Reading a nanobody interface with FliT

The target is the flagellar protein FliT from Rhodocyclales, possibly a single domain of it, and the binder is a 116-residue nanobody.

Target sequence: MLTPEICAAMYQCYASMLTAAQNNDLEALSAHEHTLAQLRMRAVEQHTPIELNRESIETMQAQIARMLEIDAQILEYVGPLLEETRKLLSGSVKDRAVRNAYRSAEF

Starting nanobody: QVQLQESGGGLVQAGGSLRLSCVASGRSVEDLITVWFRQAPGKERKFVAAIFSGVTSYAESVKGRFTISRDNAKNTVHLQMNSLKPEDTAVYYCHSKDFWTGDGYWGKGTQVTVSS

Here is the predicted structure of the unmutated complex.
């Protein structure tokens, strides 16, 4: 279950990932992807219903919209790089989650 | 494993409309962040529109002309493209990321050609 707290933490993580991608810092990007994976696990394991007021819903919607834009920007930045440097440079992006999330459209 | 298949591309005159579809299998589109990209010949792939959990986002160049939507019953994301311009000519790709695993998947693309 996505809560306001988990959503805000995911948003902050996406913001950090954008900065890492813009700086070609694939190791930092990998570290942030691991943090994001932990947040996803917390959301999956969150079973307690939370009553959301209008302000919280609007905040979460804005954060999700921004995360969608950030995700697309990272994909534009990293996708071609990973495709051009494929197996030979996969060691510089050691995290399978990063490779799986941002791989080229050709596969 | 998730598979994506785009359809609905084709040739249309400027000012016309097309509706693209991205059909997902192996995972519910409710769990997917779905993004349309486009790539013109010799150009980089560029963001067009995205949808997740009822939230949408659009590139500035398509706002007011394109609408992204989700049909959960058909496990499909649509891109309604109105008022098409020659500069919209590109191969359109859907990309989906599983929100819960972070895994990303690409469709094979569908060609959109807008003649003047």
């Amino acid at each position: 279950m996505l809560t306001p707290e988990i959503c805000a933490a995911m948003y902050q993580c996406y913001a950090s990932m954008l900065t890492a991608a813009q700086n070609n810092d694939l190791e930092a990007l990998s570290a942030h992807e691991h943090t994001l994976a932990q947040l996803r696990m917390r959301a999956v394991e969150q079973h307690t219903p939370i009553e959301l007021n209008r302000e919280s819903i609007e905040t979460m919607q804005a954060q999700i919209a921004r995360m969608l834009e950030i995700d697309a920007q990272i994909l534009e930045y990293v996708g071609p790089l990973l495709e051009e440097t494929r197996k030979l440079l996969s060691g510089s992006v050691k995290d399978r989650a990063v490779r799986n999330a941002y791989r080229s459209a050709e596969f | 494993q998730v598979q994506l298949q785009e359809s609905g591309g084709g040739l249309v005159q400027a000012g016309g409309s097309l509706r693209l579809s991205c059909v997902a299998s192996g995972r519910s589109v409710e769990d997917l962040i779905t993004v349309w990209f486009r790539q013109a010949p010799g150009k980089e792939r560029k963001f067009v529109a995205a949808i997740f959990s009822g939230v949408t986002s659009y590139a500035e160049s398509v706002k007011g002309r394109f609408t992204i939507s989700r049909d959960n019953a058909k496990n499909t994301v649509h891109l309604q493209m109105n008022s098409l311009k020659p500069e919209d000519t590109a191969v359109y790709y859907c990309h989906s990321k599983d929100f819960w695993t972070g895994d990303g998947y690409w469709g094979k693309g569908t060609q959109v050609t807008v003649s003047s």

The site is largely helical. Target residues Gln61 to Glu76 meet the nanobody's CDR1, CDR2 and framework, while CDR3 touches this stretch and also reaches target Leu2, Met10, Arg40 and the C-terminal region.

Numbering runs sequentially along each chain, not by an antibody scheme, and residues are the nanobody's unless marked as the target's. Every structure and outcome here is computed, and none is measured. Each variant is made from the best design so far and compared with it.

What does Ser57Tyr/Phe99Ile/Gly104Arg do to the starting design?

Result: It is predicted to diminish binding sharply, and no reliable complex emerges. Originally, Ser57 in CDR2 hydrogen-bonds to target Glu69. In CDR3, Phe99 rests on target Leu2 and Met10, and Gly104 makes backbone hydrogen bonds with target Asn100 and Arg103. Any of the three swaps could be responsible.

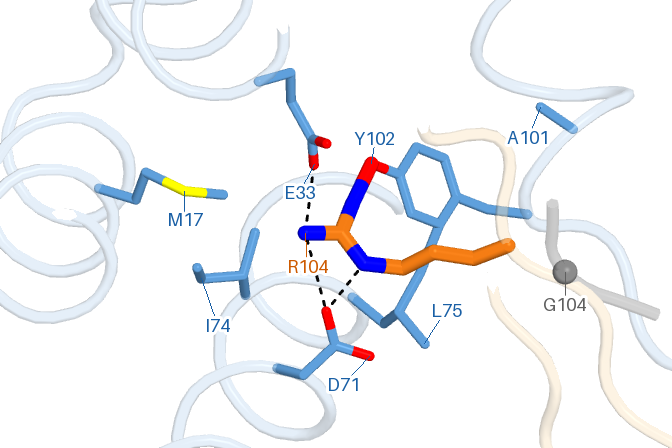
Gly104Arg near target Asp71, Leu75 and Tyr102, with the old side chain gray, the new one orange and target residues blue. Only one of the repeated predictions is pictured each time, with dashes for its possible hydrogen bonds; the text counts only contacts that most of the models share.

How does Val35Ile, in CDR1, fare?

Result: Computed binding goes up. Valine only grazes target Ala72, whereas isoleucine sits against both target Asp71 and Ala72. Its extra carbon probably fills a small gap. This becomes the best design so far.

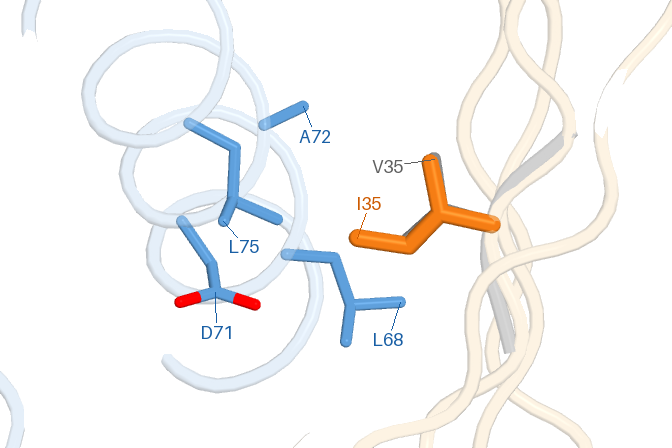
Val35Ile with target Leu68, Asp71, Ala72 and Leu75.

What about Ala50Ile, in CDR2?

Result: The swap is predicted to be strongly deleterious, leaving no trustworthy pose. Alanine already touches target Leu68, so there may be no room for a larger, branched side chain.

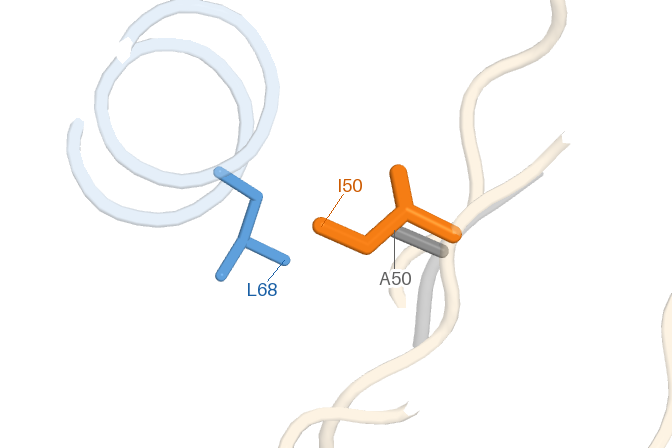
Ala50Ile beside target Leu68.

What happens with Thr56Met/Ser57Trp/Lys97Asn?

Result: Computed binding falls steeply, and the nanobody cannot be placed with confidence. Thr56 only brushes target Ala65, but Ser57 hydrogen-bonds to target Glu69, and Lys97 in CDR3 forms a salt bridge with target Asp71. Neutral asparagine cannot supply that charge, and tryptophan may crowd position 57, though these effects cannot be separated.

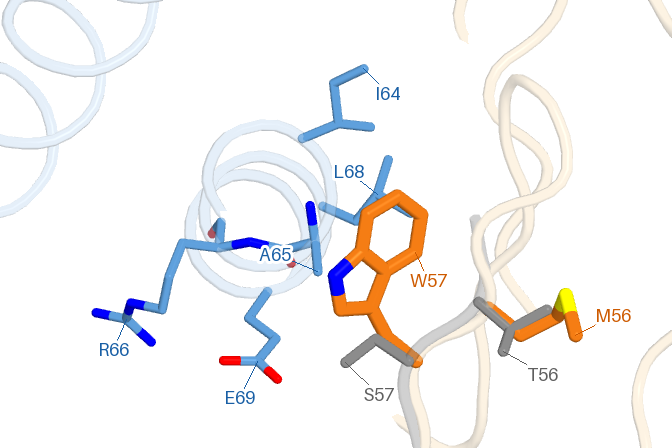
Ser57Trp and Thr56Met, laid onto the earlier design's pose, near target Ala65 and Glu69.

Where does Ile35Val/Ser57Ala lead?

Result: The pair is predicted to diminish binding. Valine gives up target Asp71 and hardly reaches target Ala72. Alanine still touches target Glu69 but has no hydroxyl for a hydrogen bond. Elsewhere, Phe37 leaves target Glu76 and Trp106 gains target Ala105. The earlier comparison at position 35 suggests that valine bears at least part of the cost.

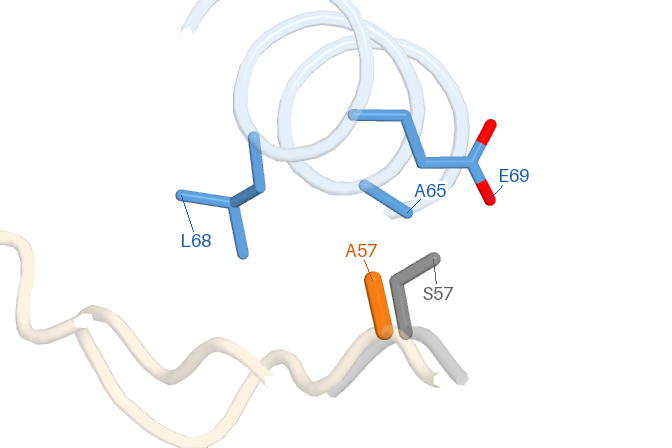
Ser57Ala with target Ala65, Leu68 and Glu69.

How does the CDR3 pair His95Trp/Gly104Met compare?

Result: It is predicted to boost binding. Histidine touches only target Leu75, while tryptophan's larger ring spans target Asp71 and Leu75. Gly104 has no steady contact at this stage, and methionine just grazes target Ala101. Lys97 trades its packing against target Asp71 for a hydrogen bond to target Tyr14, keeping the salt bridge, and Phe37 loses target Glu76. Broader coverage by tryptophan is a plausible cause, but neither swap is tested alone. Both carry forward.

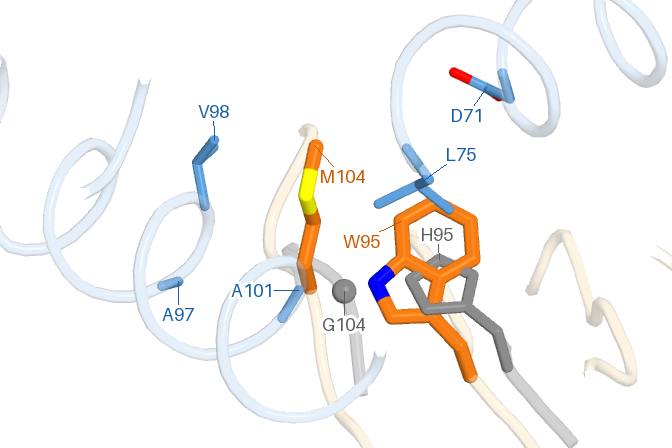
His95Trp and Gly104Met near target Asp71, Leu75 and Ala101.

What follows from Val55Gln/Trp95Leu?

Result: Computed binding drops a long way. In CDR2, glutamine keeps valine's contacts with target Gln61, Ile64 and Ala65. Leucine holds target Leu75 but loses target Asp71. The pose shifts, and although Phe47 gains packing against target Glu76, Ile35 loses both its partners. The smaller residue at 95 may unsettle this patch, and the polar one at 55 may contribute.

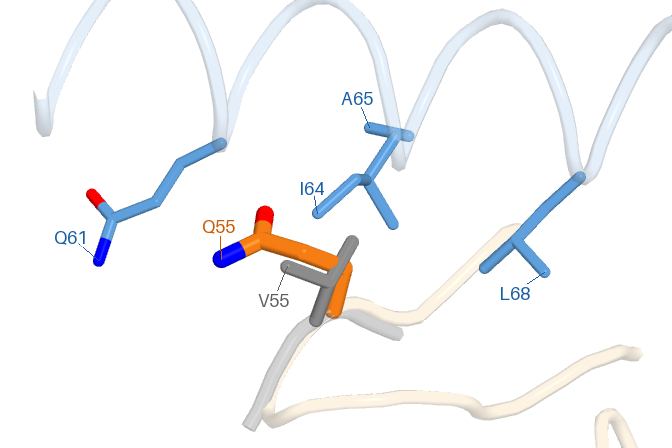
Val55Gln with target Gln61, Ile64, Ala65 and Leu68.

What does Phe52Arg, in CDR2, bring?

Result: This swap is predicted to be highly deleterious. Both side chains lie against target Ile64 and Leu68, so the contacts alone do not explain it. One inference is that a flexible, charged side chain suits this greasy surface less well than a flat nonpolar ring.

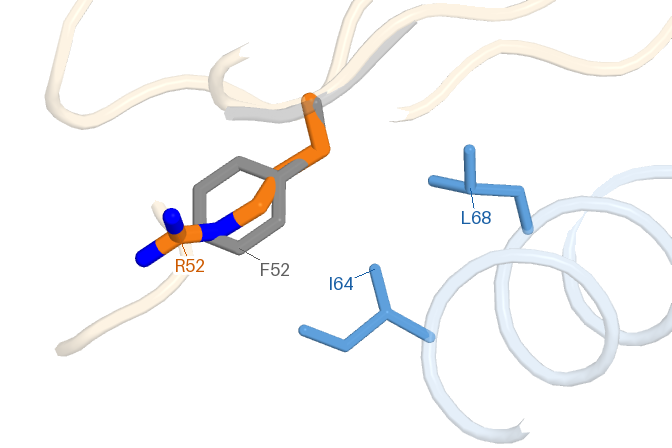
Phe52Arg beside target Ile64 and Leu68.

And Phe52Met/Ser57Asp/Lys97Asn?

Result: Predicted binding is greatly diminished, with no dependable pose. The variant removes the ring over target Ile64 and Leu68, puts a negative charge where serine meets target Glu69, and drops the lysine that links target Tyr14 and Asp71. Each is a possible liability.

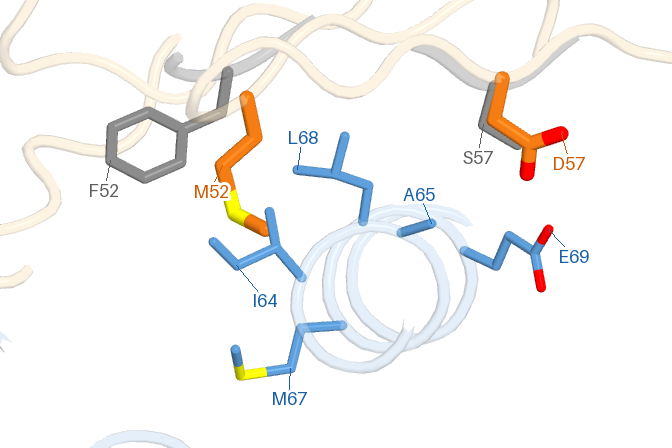
Phe52Met and Ser57Asp, laid onto the earlier design's pose, near target Ile64, Leu68 and Glu69.

How does the complex respond to Phe52His/Phe99Leu?

Result: Computed binding goes down sharply. Histidine keeps target Leu68 but loses target Ile64. Leucine lies against target Arg40, giving up the backbone hydrogen bond to it and the contacts with target Leu2 and Met10. In the shifted pose, Lys97 pairs with target Glu33, Trp100 meets target Arg40 and Trp106 meets target Leu75. These gains apparently cannot offset the lost nonpolar packing.

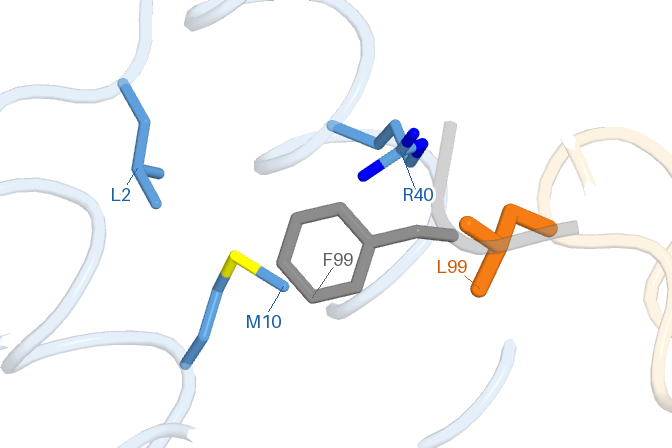
Phe99Leu with target Leu2, Met10 and Arg40.

What is the effect of Ile35Met/Val55Thr/Lys97Asn?

Result: The trio is predicted to be very deleterious, and the placement becomes uncertain. Methionine changes the shape that fits target Asp71 and Ala72, threonine brings a hydroxyl toward target Ile64 and Ala65, and asparagine cannot make the salt bridge. Lys97Asn recurs among variants without a reliable pose, which is suggestive, but it always comes with other swaps.

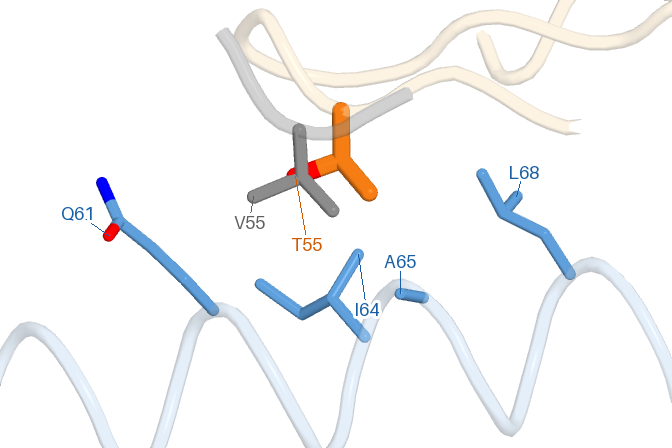
Val55Thr with target Gln61, Ile64, Ala65 and Leu68.

What comes of Thr34Ile/Ser57Ala/Asp103Ala?

Result: Together they are predicted to be beneficial. Position 34 in CDR1 and position 103 in CDR3 have no steady target contact before or after. Alanine at 57 replaces the hydrogen bond to target Glu69 with simple packing, so that bond appears dispensable here. The contacts do not explain the gain, which might arise from changes in loop shape. This is now the best design so far.

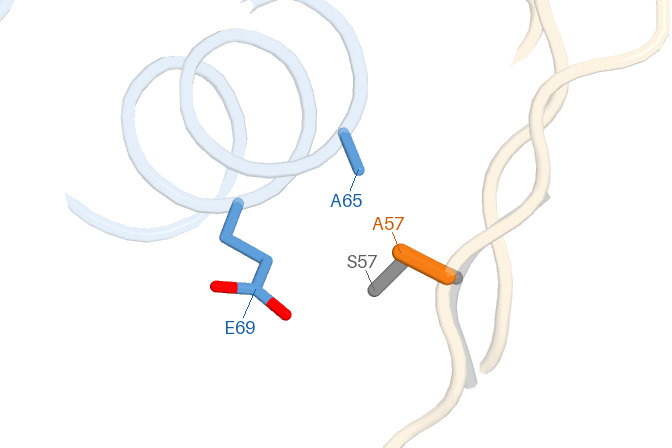
Ser57Ala beside target Ala65 and Glu69.

How does Ile33Phe/Phe99Leu turn out?

Result: It is predicted to diminish binding substantially. In CDR1, phenylalanine keeps isoleucine's contact with target Leu68 and adds target Met67. Leucine at 99 retains the backbone hydrogen bond to target Arg40 but again misses target Leu2 and Met10. That repeated loss makes it a suspect, though the bulk at 33 could also matter.

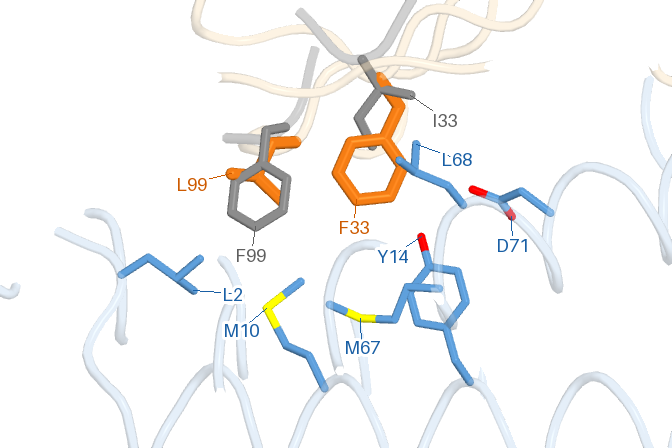
Ile33Phe and Phe99Leu near target Leu2, Met10, Met67 and Leu68.

What about Phe52Ile/Gly102Tyr?

Result: Computed binding plunges, and no convincing complex forms. Beforehand, Phe52 covers target Leu68, and Gly102 in CDR3 skims target Arg40. Isoleucine is nonpolar but lacks the flat ring, and tyrosine may crowd or stiffen the loop. Either could account for the outcome.

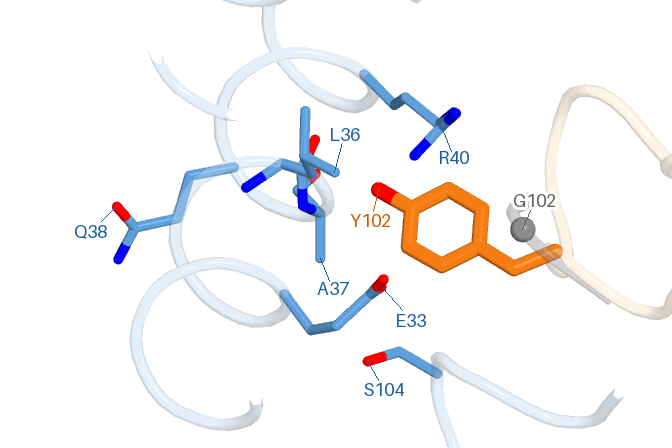
Gly102Tyr near target Glu33, Leu36, Ala37 and Arg40.

What does Ile35Val do by itself?

Result: Computed binding goes down. Once more, valine loses target Asp71 and scarcely meets target Ala72, and a new contact between Trp106 and target Leu75 does not compensate. Single swaps in both directions now favor isoleucine.

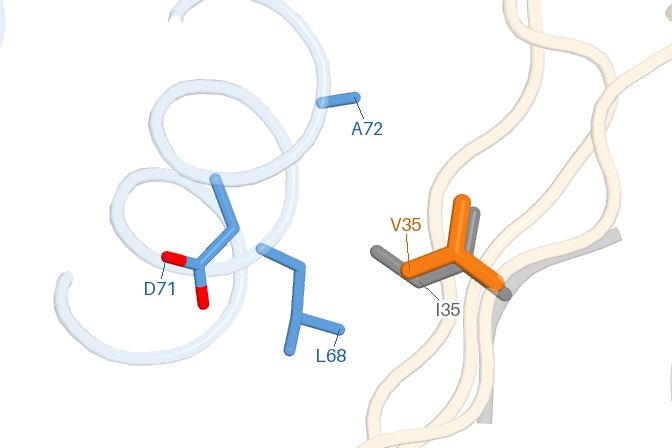
Ile35Val with target Leu68, Asp71 and Ala72.

How is Phe99Tyr received?

Result: The swap is predicted to be strongly deleterious. Tyrosine keeps target Met10 and the backbone hydrogen bond to target Arg40, but loses target Leu2. The only chemical difference is a hydroxyl, which probably fits poorly in this nonpolar spot.

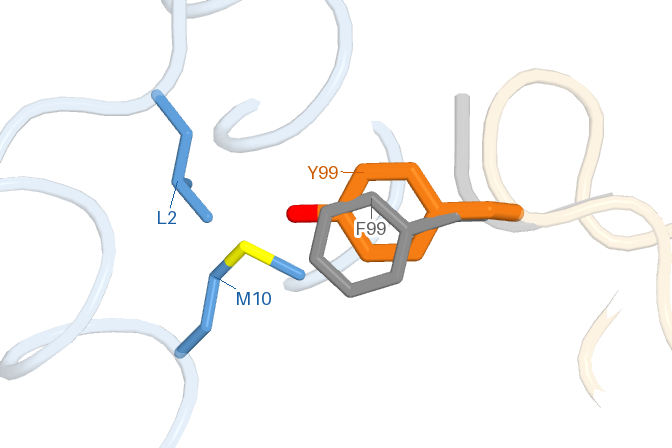
Phe99Tyr beside target Leu2 and Met10.

What happens with Ile33Leu/Phe52Tyr/Val55Gly?

Result: Predicted binding declines severely, with no credible pose. Ile33 and Phe52 both bear on target Leu68, and the swaps alter the branching of one and add a hydroxyl to the other. Glycine removes the side chain that meets target Gln61, Ile64 and Ala65. Their separate effects are unknown.

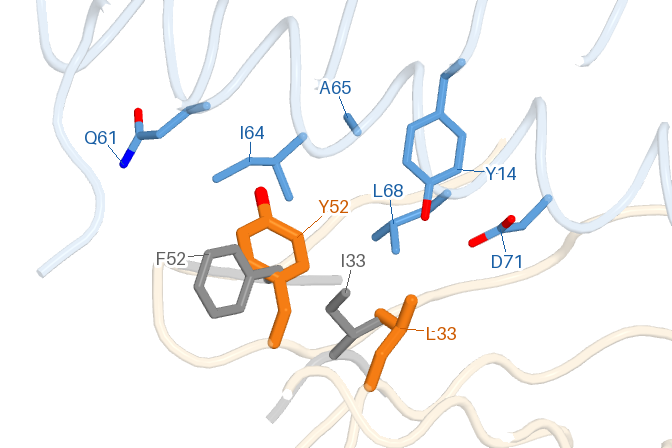
Phe52Tyr and Ile33Leu near target Ile64, Leu68 and Asp71.

The overall best design carries Thr34Ile/Val35Ile/Ser57Ala/His95Trp/Asp103Ala/Gly104Met. It is predicted to bind far better than the starting nanobody, and its interface is modelled with confidence.

Final nanobody: QVQLQESGGGLVQAGGSLRLSCVASGRSVEDLIIIWFRQAPGKERKFVAAIFSGVTAYAESVKGRFTISRDNAKNTVHLQMNSLKPEDTAVYYCWSKDFWTGAMYWGKGTQVTVSS

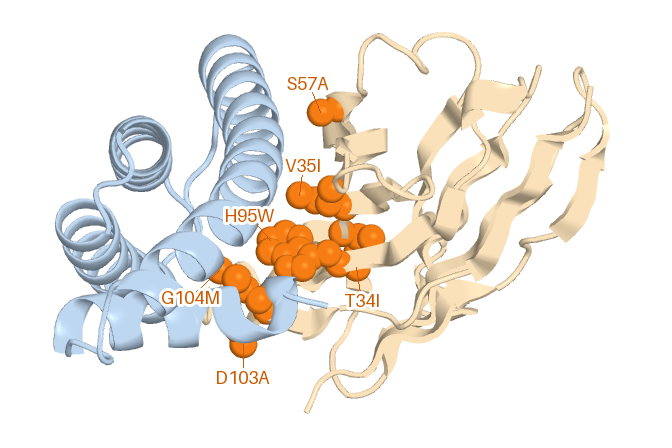
The whole final complex, with the target pale blue, the nanobody pale orange and side chains that differ from the start as orange spheres.

So what does this target want? The predictions favor closely fitted nonpolar side chains along its central helix. Ile33, a small Ala50 and an aromatic Phe52 surround target Leu68, with Val55 beside target Ile64 and Ala65. Ile35 and a broad Trp95 cover target Asp71, Ala72 and Leu75, joined by framework Phe37 and Phe47. Position 57 appears to suit a small residue next to target Glu69.

In CDR3, the predictions favor Phe99 against target Leu2 and Met10, and a positive Lys97 linking target Asp71 and Tyr14, despite the like charge of nearby target Arg40. Trp100 rests on target Ala43 and Val44, while Met104 and framework Trp106 cover the target's C-terminal region, though none of these three is tested individually.

The clearest things to avoid, judging by single swaps, are valine at 35, isoleucine's bulk at 50, arginine's charge at 52 and tyrosine's hydroxyl at 99. Combined swaps argue more tentatively against other replacements for either phenylalanine at 52 or 99, a polar residue or glycine at 55, a large or acidic residue at 57, and loss of the lysine at 97.